The site on DCC-interacting protein 13-alpha posed an awkward chemical problem: it was a long, mostly helical surface where leucines, valines and phenylalanines alternated with glutamines and histidines. A binder had to cover the greasy patches without leaving buried polar groups short of partners. All structures and outcomes here were computed, and none was tested experimentally.

Target sequence: MGIPGFEKLPLECALDDPPQLRTLAAVFSGDVRTQHEYLATLHRLTARLVTCLDDVTLAYQALAHHLHTHSSKVYAINTDPKGLVDTSLGRGAELLQEVSSWQHILCTQLTDGVLHPLTQQLNAYSQLLQLQEQHAHCTQALEAAVAGFLR

Starting 90-residue minibinder: DDDDDDERLRAYSDYADRVRDWAEALEEAEEDDDDDDDDDDDERKVRRARLEAAKSLAELAEVEVEFYSLDGPFFRFFSFFVFGRRRRRR

In silico complex, binder last:
Amino acid sequence: MGIPGFEKLPLECALDDPPQLRTLAAVFSGDVRTQHEYLATLHRLTARLVTCLDDVTLAYQALAHHLHTHSSKVYAINTDPKGLVDTSLGRGAELLQEVSSWQHILCTQLTDGVLHPLTQQLNAYSQLLQLQEQHAHCTQALEAAVAGFLR
Amino acid sequence: DDDDDDERLRAYSDYADRVRDWAEALEEAEEDDDDDDDDDDDERKVRRARLEAAKSLAELAEVEVEFYSLDGPFFRFFSFFVFGRRRRRR
């Protein structure tokens, strides 16, 4: 089965509003609209994901920082003479910082690799919408002219 | 058939070229009509409205082909992030 409209249309047949070109135009415009809707939703959902991951990243950093502050606290009664609490909290802080670093890298990669390119393509769609509107107005004017001629 | 995507891109480019050829043919036919002694104003209005519709579709088609051509790299990047990224453990 061939692709719709792949067969060449003789130019003489095209001069009078050929149905085959109208069908192709509708198919092409529909595909572009479907793709735009998909990309817009993908952008919105990915942007929300990046925001959520960034918030978690900051929370990990804040918690890790607080765990590190225990070693600077001075207690009158020392119940941990070997420093095992400080060692355990420090290792926990290091793990949280490592997770935070990987999540920050993921946020940056999603932003640079997905969101920025999607934003550029979605912005280009506004020109396409203007052109679709122009064509719709020209088509309506043609229909009005034809109706006036037939009256 | 898995060749349909490449053929679809060629069909989109062919479509834009044919719409441009259509608008050019209508414009050439309108130039020839300037020498015609036909007085029907309503017919002239239809021909000019058709030319403007063809021109607007030609411009739209060229931008649509460009818009379609930009989407492949995004899906390649996204697939790399989702499936090619290994979670560091420990």
């Amino acid at each position: 089965m061939g692709i719709p409209g792949f067969e060449k249309l003789p130019l003489e047949c095209a001069l009078d509003d050929p149905p085959q070109l109208r069908t192709l135009a509708a198919v092409f415009s529909g595909d572009v609209r479907t793709q735009h809707e998909y990309l817009a939703t993908l952008h919105r959902l990915t942007a929300r994901l990046v925001t959520c991951l960034d918030d978690v990243t900051l929370a990990y950093q804040a918690l890790a920082h607080h765990l590190h502050t225990h070693s600077s606290k001075v207690y009158a009664i020392n119940t941990d003479p070997k420093g095992l609490v400080d060692t355990s909290l420090g290792r926990g802080a290091e793990l949280l910082q490592e997770v935070s670093s990987w999540q920050h890298i993921l946020c940056t990669q999603l932003t640079d690799g997905v969101l920025h390119p999607l934003t550029q393509q979605l912005n280009a769609y506004s020109q396409l919408l203007q052109l679709q509107e122009q064509h719709a107005h020209c088509t309506q004017a043609l229909e009005a002219a034809v109706a006036g001629f037939l009256r | 058939d898995d060749d349909d995507d490449d053929e679809r891109l060629r069909a989109y480019s062919d479509y834009a070229d044919r719409v441009r050829d259509w608008a050019e043919a209508l414009e050439e036919a309108e130039e020839d009509d300037d020498d015609d002694d036909d007085d029907d104003d309503d017919e002239r209005k239809v021909r000019r409205a058709r030319l403007e519709a063809a021109k607007s579709l030609a411009e739209l088609a060229e931008v649509e082909v460009e818009f379609y051509s930009l989407d492949g790299p995004f899906f390649r990047f996204f697939s790399f992030f989702v499936f090619g990224r290994r979670r560091r453990r420990r």

The binder's first helix laid aromatic side chains around the target's L21 and F28, while its long second helix ran from target F149 past H135 and L128 to Q109.

## Mutant 1: L26I+A49L

For L26I+A49L, the predicted result was a large loss of binding relative to the starting design. Binder L26, in helix 1, had rested on target L15, and binder A49, in helix 2, on target L142. The mutant could not be placed reliably. Branching near the backbone at 26 or extra bulk at 49 may have spoiled the fit.

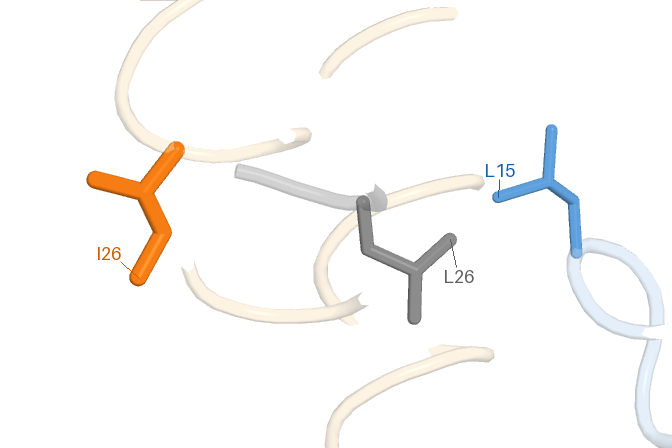
L26I overlaid on the earlier pose near target L15, with the old side chain gray, the new one orange and target residues blue. These views use one predicted model apiece and draw its polar contacts as dashes; the description keeps to bonds found in a majority of the models.

## Mutant 2: K45E+D71T

K45E+D71T improved predicted binding and became the working design. In helix 2, position 45 only grazed target A145 with either charge. Binder D71 had lacked a steady partner, whereas T71 lay against target Q35 and hydrogen-bonded to it. A small, neutral hydroxyl side chain plausibly suited that amide, though K45E may also have contributed. The gain came despite binder R8 losing its salt bridge to target D31.

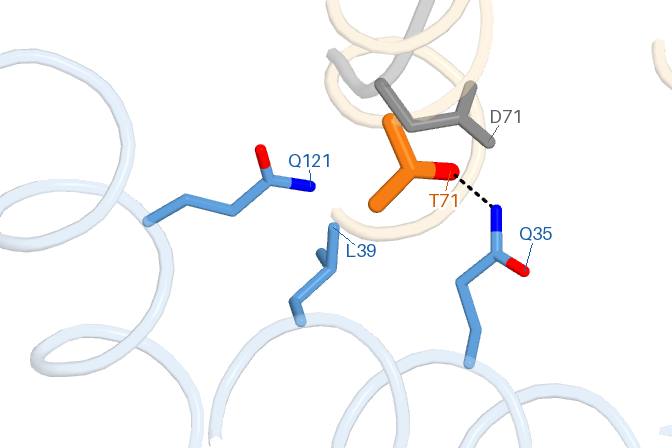
D71T with target Q35, L39 and Q121.

## Mutant 3: Y15F+F67N

The complex bearing Y15F+F67N was predicted to be far looser than with the working design. Binder Y15 had covered target L24, A25 and F28, and binder F67 had sat among target residues including V32, Y125 and L128. No dependable pose emerged. A small polar amide probably suited that hydrophobic patch poorly, but losing the tyrosine hydroxyl could also have mattered.

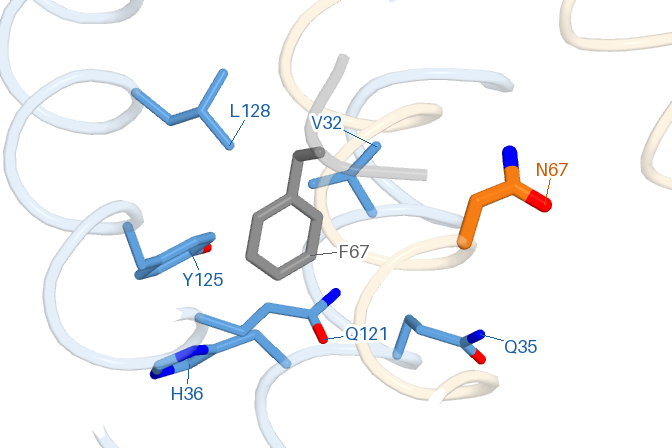
F67N overlaid on the earlier pose among target V32, H36, Q121, Y125 and L128.

## Mutant 4: S56A+L57F

S56A+L57F left a much weaker predicted binder. In helix 2, S56 had hydrogen-bonded to target H135, and L57 had touched target A25 and H135. The new binding geometry was too uncertain to read, so this pair alone could not distinguish a missing hydroxyl from crowding by a rigid ring.

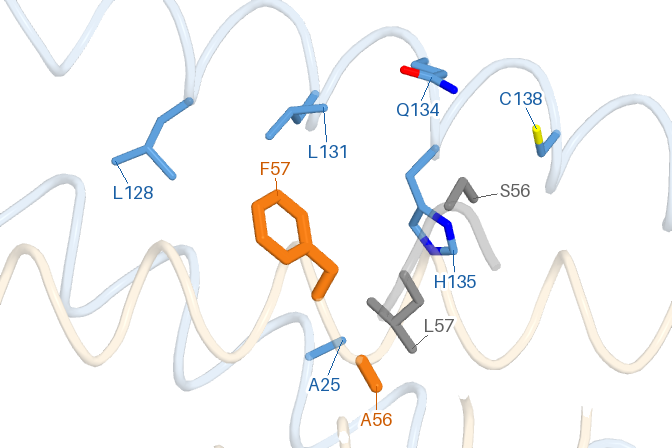
S56A+L57F overlaid on the earlier pose near target A25, H135 and C138.

## Mutant 5: Y12K+S56A

With Y12K+S56A, the target was predicted to find an essentially unchanged partner. Binder K12 kept the tyrosine's contact with target F28 and added a salt bridge to target D31. Binder A56 still touched target H135 and C138, although the hydrogen bonds to H135 from the serine and the binder's A53 backbone disappeared. That tolerance made L57F the likelier culprit in mutant 4.

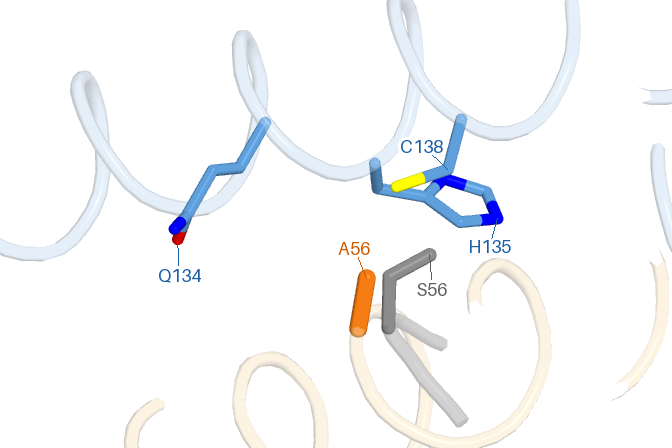
S56A beside target Q134, H135 and C138.

## Mutant 6: E52D+F75M

Computed binding for E52D+F75M came out about level with the working design. Binder position 52 only brushed target C138 with either acid. Farther along helix 2, F75 had reached target Q35, Y38 and L39, while methionine kept just Y38. A flexible hydrophobic side chain apparently sufficed there.

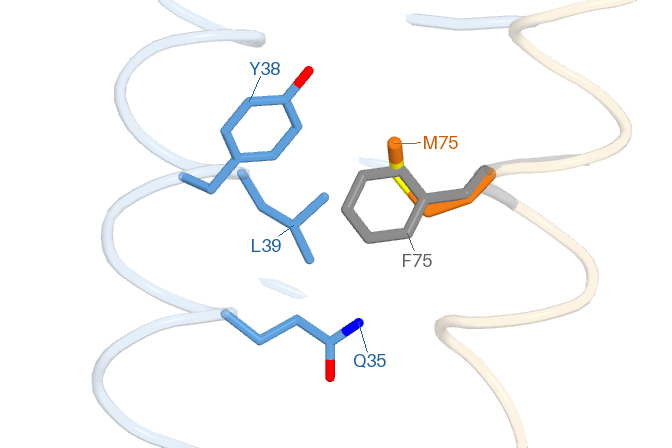
F75M with target Q35, Y38 and L39.

## Mutant 7: W22Y+F67Y

W22Y+F67Y sharply weakened predicted binding, and the binder adopted a different pose. Its W22 had hydrogen-bonded to the backbone of target A14 and lain against target P18 and L21; Y22 instead met target H135, C138 and T139. Binder Y67 merely skimmed target Q121. Losing the indole or forcing a hydroxyl into the phenylalanine's niche could each have disfavored the original arrangement.

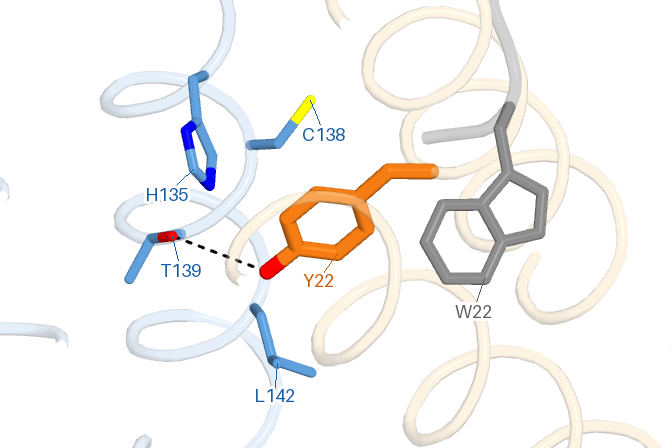
W22Y near target H135, C138 and T139, with the old binder overlaid on the new pose.

## Mutant 8: A49I+T71M

The modelled complex with A49I+T71M was looser than with the working design. Binder I49 added target A141 to its contact with L142. Binder M71 touched target Q35, L39 and Q121 but gave up the threonine's hydrogen bond, and the binder's A53 backbone lost its bond to target H135. Extra hydrophobic contact apparently did not repay those polar losses.

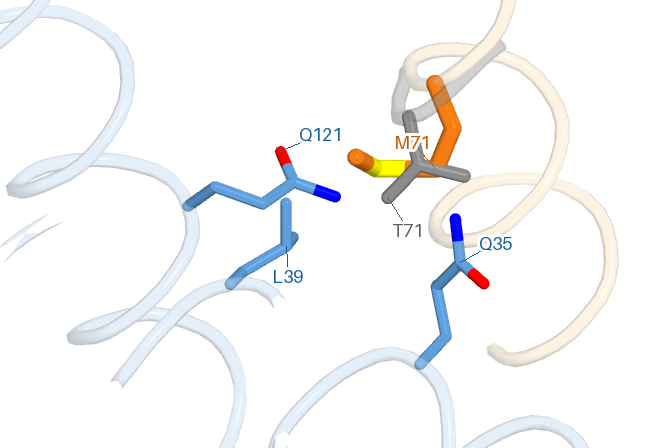
T71M with target Q35, L39 and Q121.

## Mutant 9: S56A+F81L

S56A+F81L left a predicted binder of about equal strength. Binder A56 again stayed against target H135 without hydrogen-bonding. Near the end of helix 2, F81 had covered target L106, Q109 and L110, whereas leucine reached only Q109, suggesting that the ring's wider reach added little.

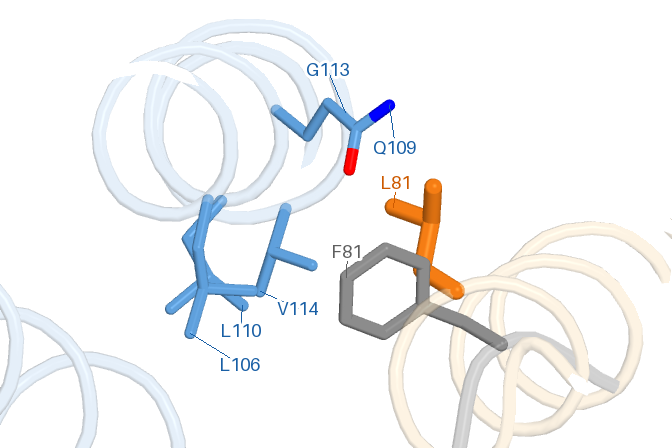
F81L near target L106, Q109 and L110.

## Mutant 10: A11F+D42E

Building in A11F+D42E gave the target a tighter predicted partner, and both substitutions entered the working design. In helix 1, A11 had scarcely reached target F28, but F11 settled against target F6 and L24. Binder position 42 touched target F149 before and after. Newly buried hydrophobic surface seemed the likelier cause, although neither substitution was tried alone. Binder E64 also gained a hydrogen bond to target Q132.

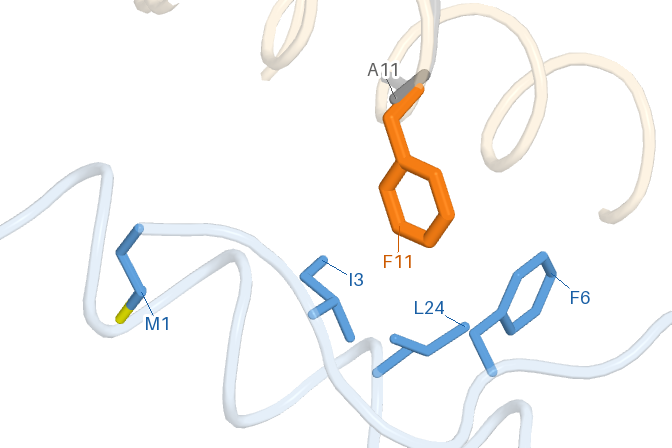
A11F with target M1, I3, F6 and L24.

## Mutant 11: D21R+E64L

For D21R+E64L, the result was a loss of predicted binding. Binder position 21 made no lasting contact in either form. Binder L64 kept the glutamate's contacts with target F28, V32 and L128 but could not hydrogen-bond to target S29 and Q132. Glutamate probably suited this mixed spot by offering both methylenes and a polar tip.

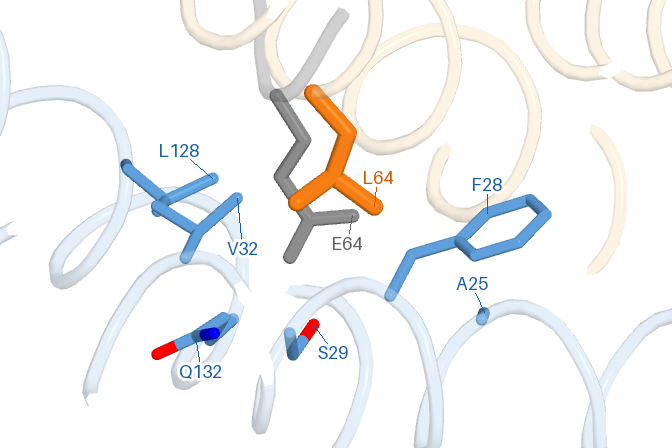
E64L among target F28, S29, V32, L128 and Q132.

## Mutant 12: A25I+E59G

A25I+E59G had little effect on predicted binding. In helix 1, I25 reached target L9 where alanine had had no regular partner, while in helix 2, G59 gave up most of the glutamate's contact with target L131. Binder F11 also left target F6. These changes may have cancelled, or each may have been minor.

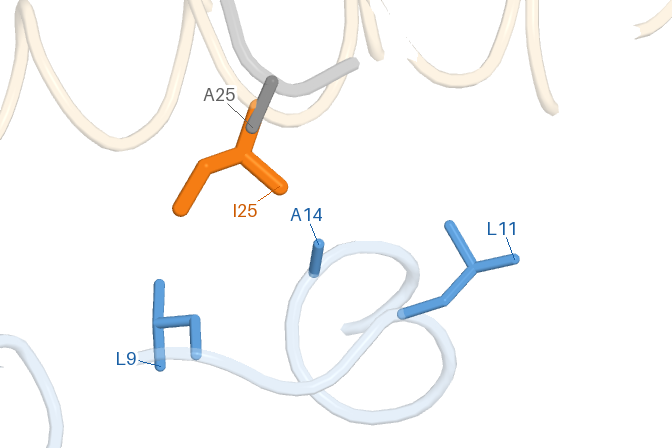
A25I beside target L9, L11 and A14.

## Mutant 13: R50K+F77W

The complex bearing R50K+F77W was predicted to be about as tight as before. Binder R50 had only grazed target L142; K50 touched target D16 and hydrogen-bonded to the backbone of target L15. Binder W77 extended the phenylalanine's contact with target G113 to V114. The contacts did not explain why these additions brought no gain.

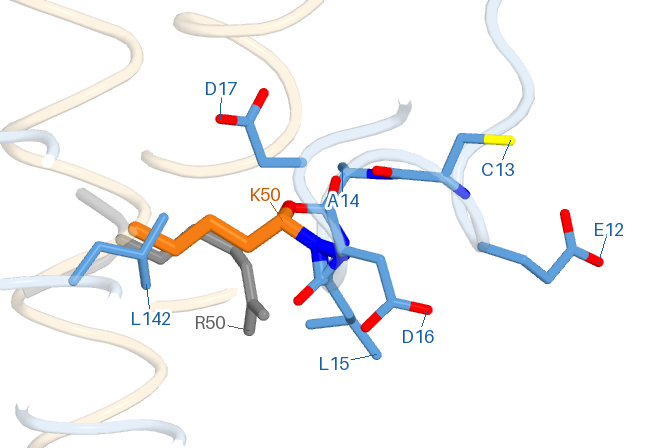
R50K near target L15, D16 and L142.

## Mutant 14: F67I+Y68F

F67I+Y68F left the binder about equally good in the predictions. Its I67 touched only target A124 and L128, much less than phenylalanine had, while its F68 added target D31 and V32 to the tyrosine's partners, F28 and Q35. An aromatic ring at 67 was therefore dispensable here, perhaps because the position stayed hydrophobic and its neighbor compensated.

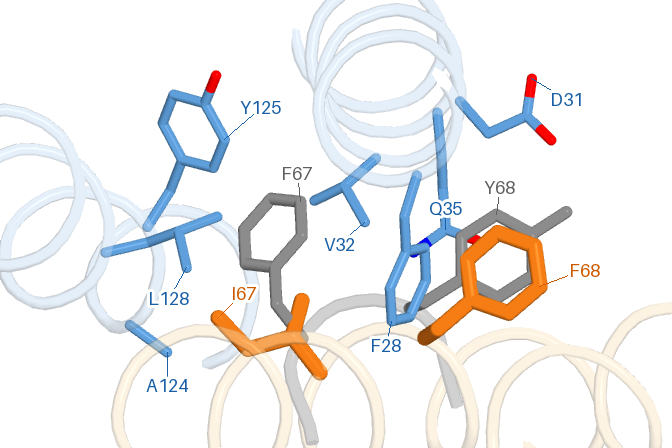
F67I+Y68F among target F28, V32, Q35, A124 and L128.

## Mutant 15: R18V+E43Q

With R18V+E43Q, the target was expected to bind much as it did the working design. Binder position 18 had no consistent partner as arginine or valine, and binder Q43 lay on target F149 just as glutamate had. Neither charge appeared important.

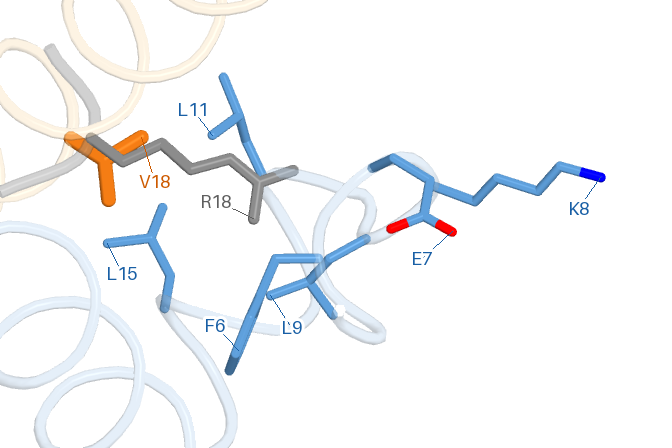
R18V with target F6, L9, L11 and L15.

## Mutant 16: F77H+R89Q

Predicted binding for F77H+R89Q was roughly on par with the working design. Histidine at binder position 77 retained only a faint contact with target G113, and Q89 lost the arginine's glancing contact with target W102. Both helix 2 positions seemed peripheral.

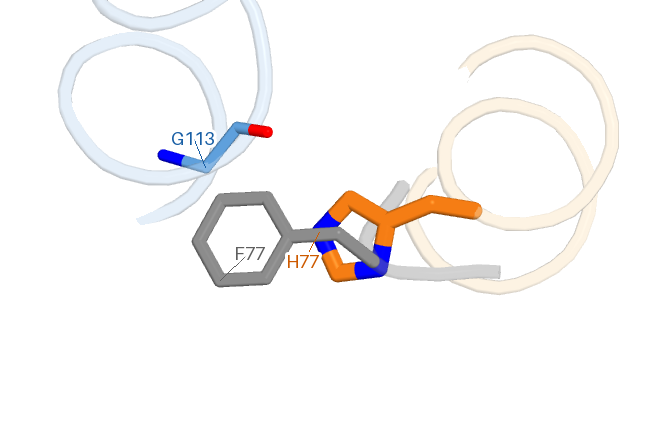
F77H beside target G113.

## What the predictions favored

The best design was mutant 10, which carried A11F+D42E+K45E+D71T. It was predicted to bind better than the starting design, with moderate confidence in its interface.

Final sequence: DDDDDDERLRFYSDYADRVRDWAEALEEAEEDDDDDDDDDDEEREVRRARLEAAKSLAELAEVEVEFYSLTGPFFRFFSFFVFGRRRRRR

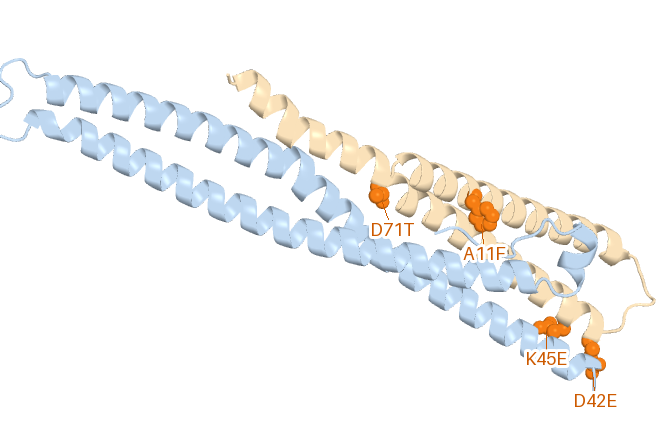
The final complex, with the target pale blue, the binder pale orange and side chains differing from the start as orange spheres.

Because substitutions came in pairs, preferences at single positions remained inferences. On binder helix 1, the predictions favored an aromatic face: F11 against target F6 and L24, Y15 over target L21, L24 and F28, and W22 by target P18. On helix 2, they favored a small residue at 49, leucine at 57 and a hydrophobic side chain at 67. Binder V46, L60, V63 and F74 also lined the interface but were never varied.

Between those hydrophobic contacts, the predictions favored hydrogen-bonding side chains: binder E64 for target S29 and Q132, and binder T71 for target Q35. The hydroxyl of binder S56 appeared optional, and binder positions 12, 75, 77 and 81 tolerated the replacements tried.

The changes to avoid, as far as these pairs showed, were added bulk at binder positions 49 or 57, a polar group at 67, and purely hydrophobic replacements at 64 or 71. Y15F, W22Y and L26I also remained suspect, since each appeared only in a mutant with far weaker predicted binding.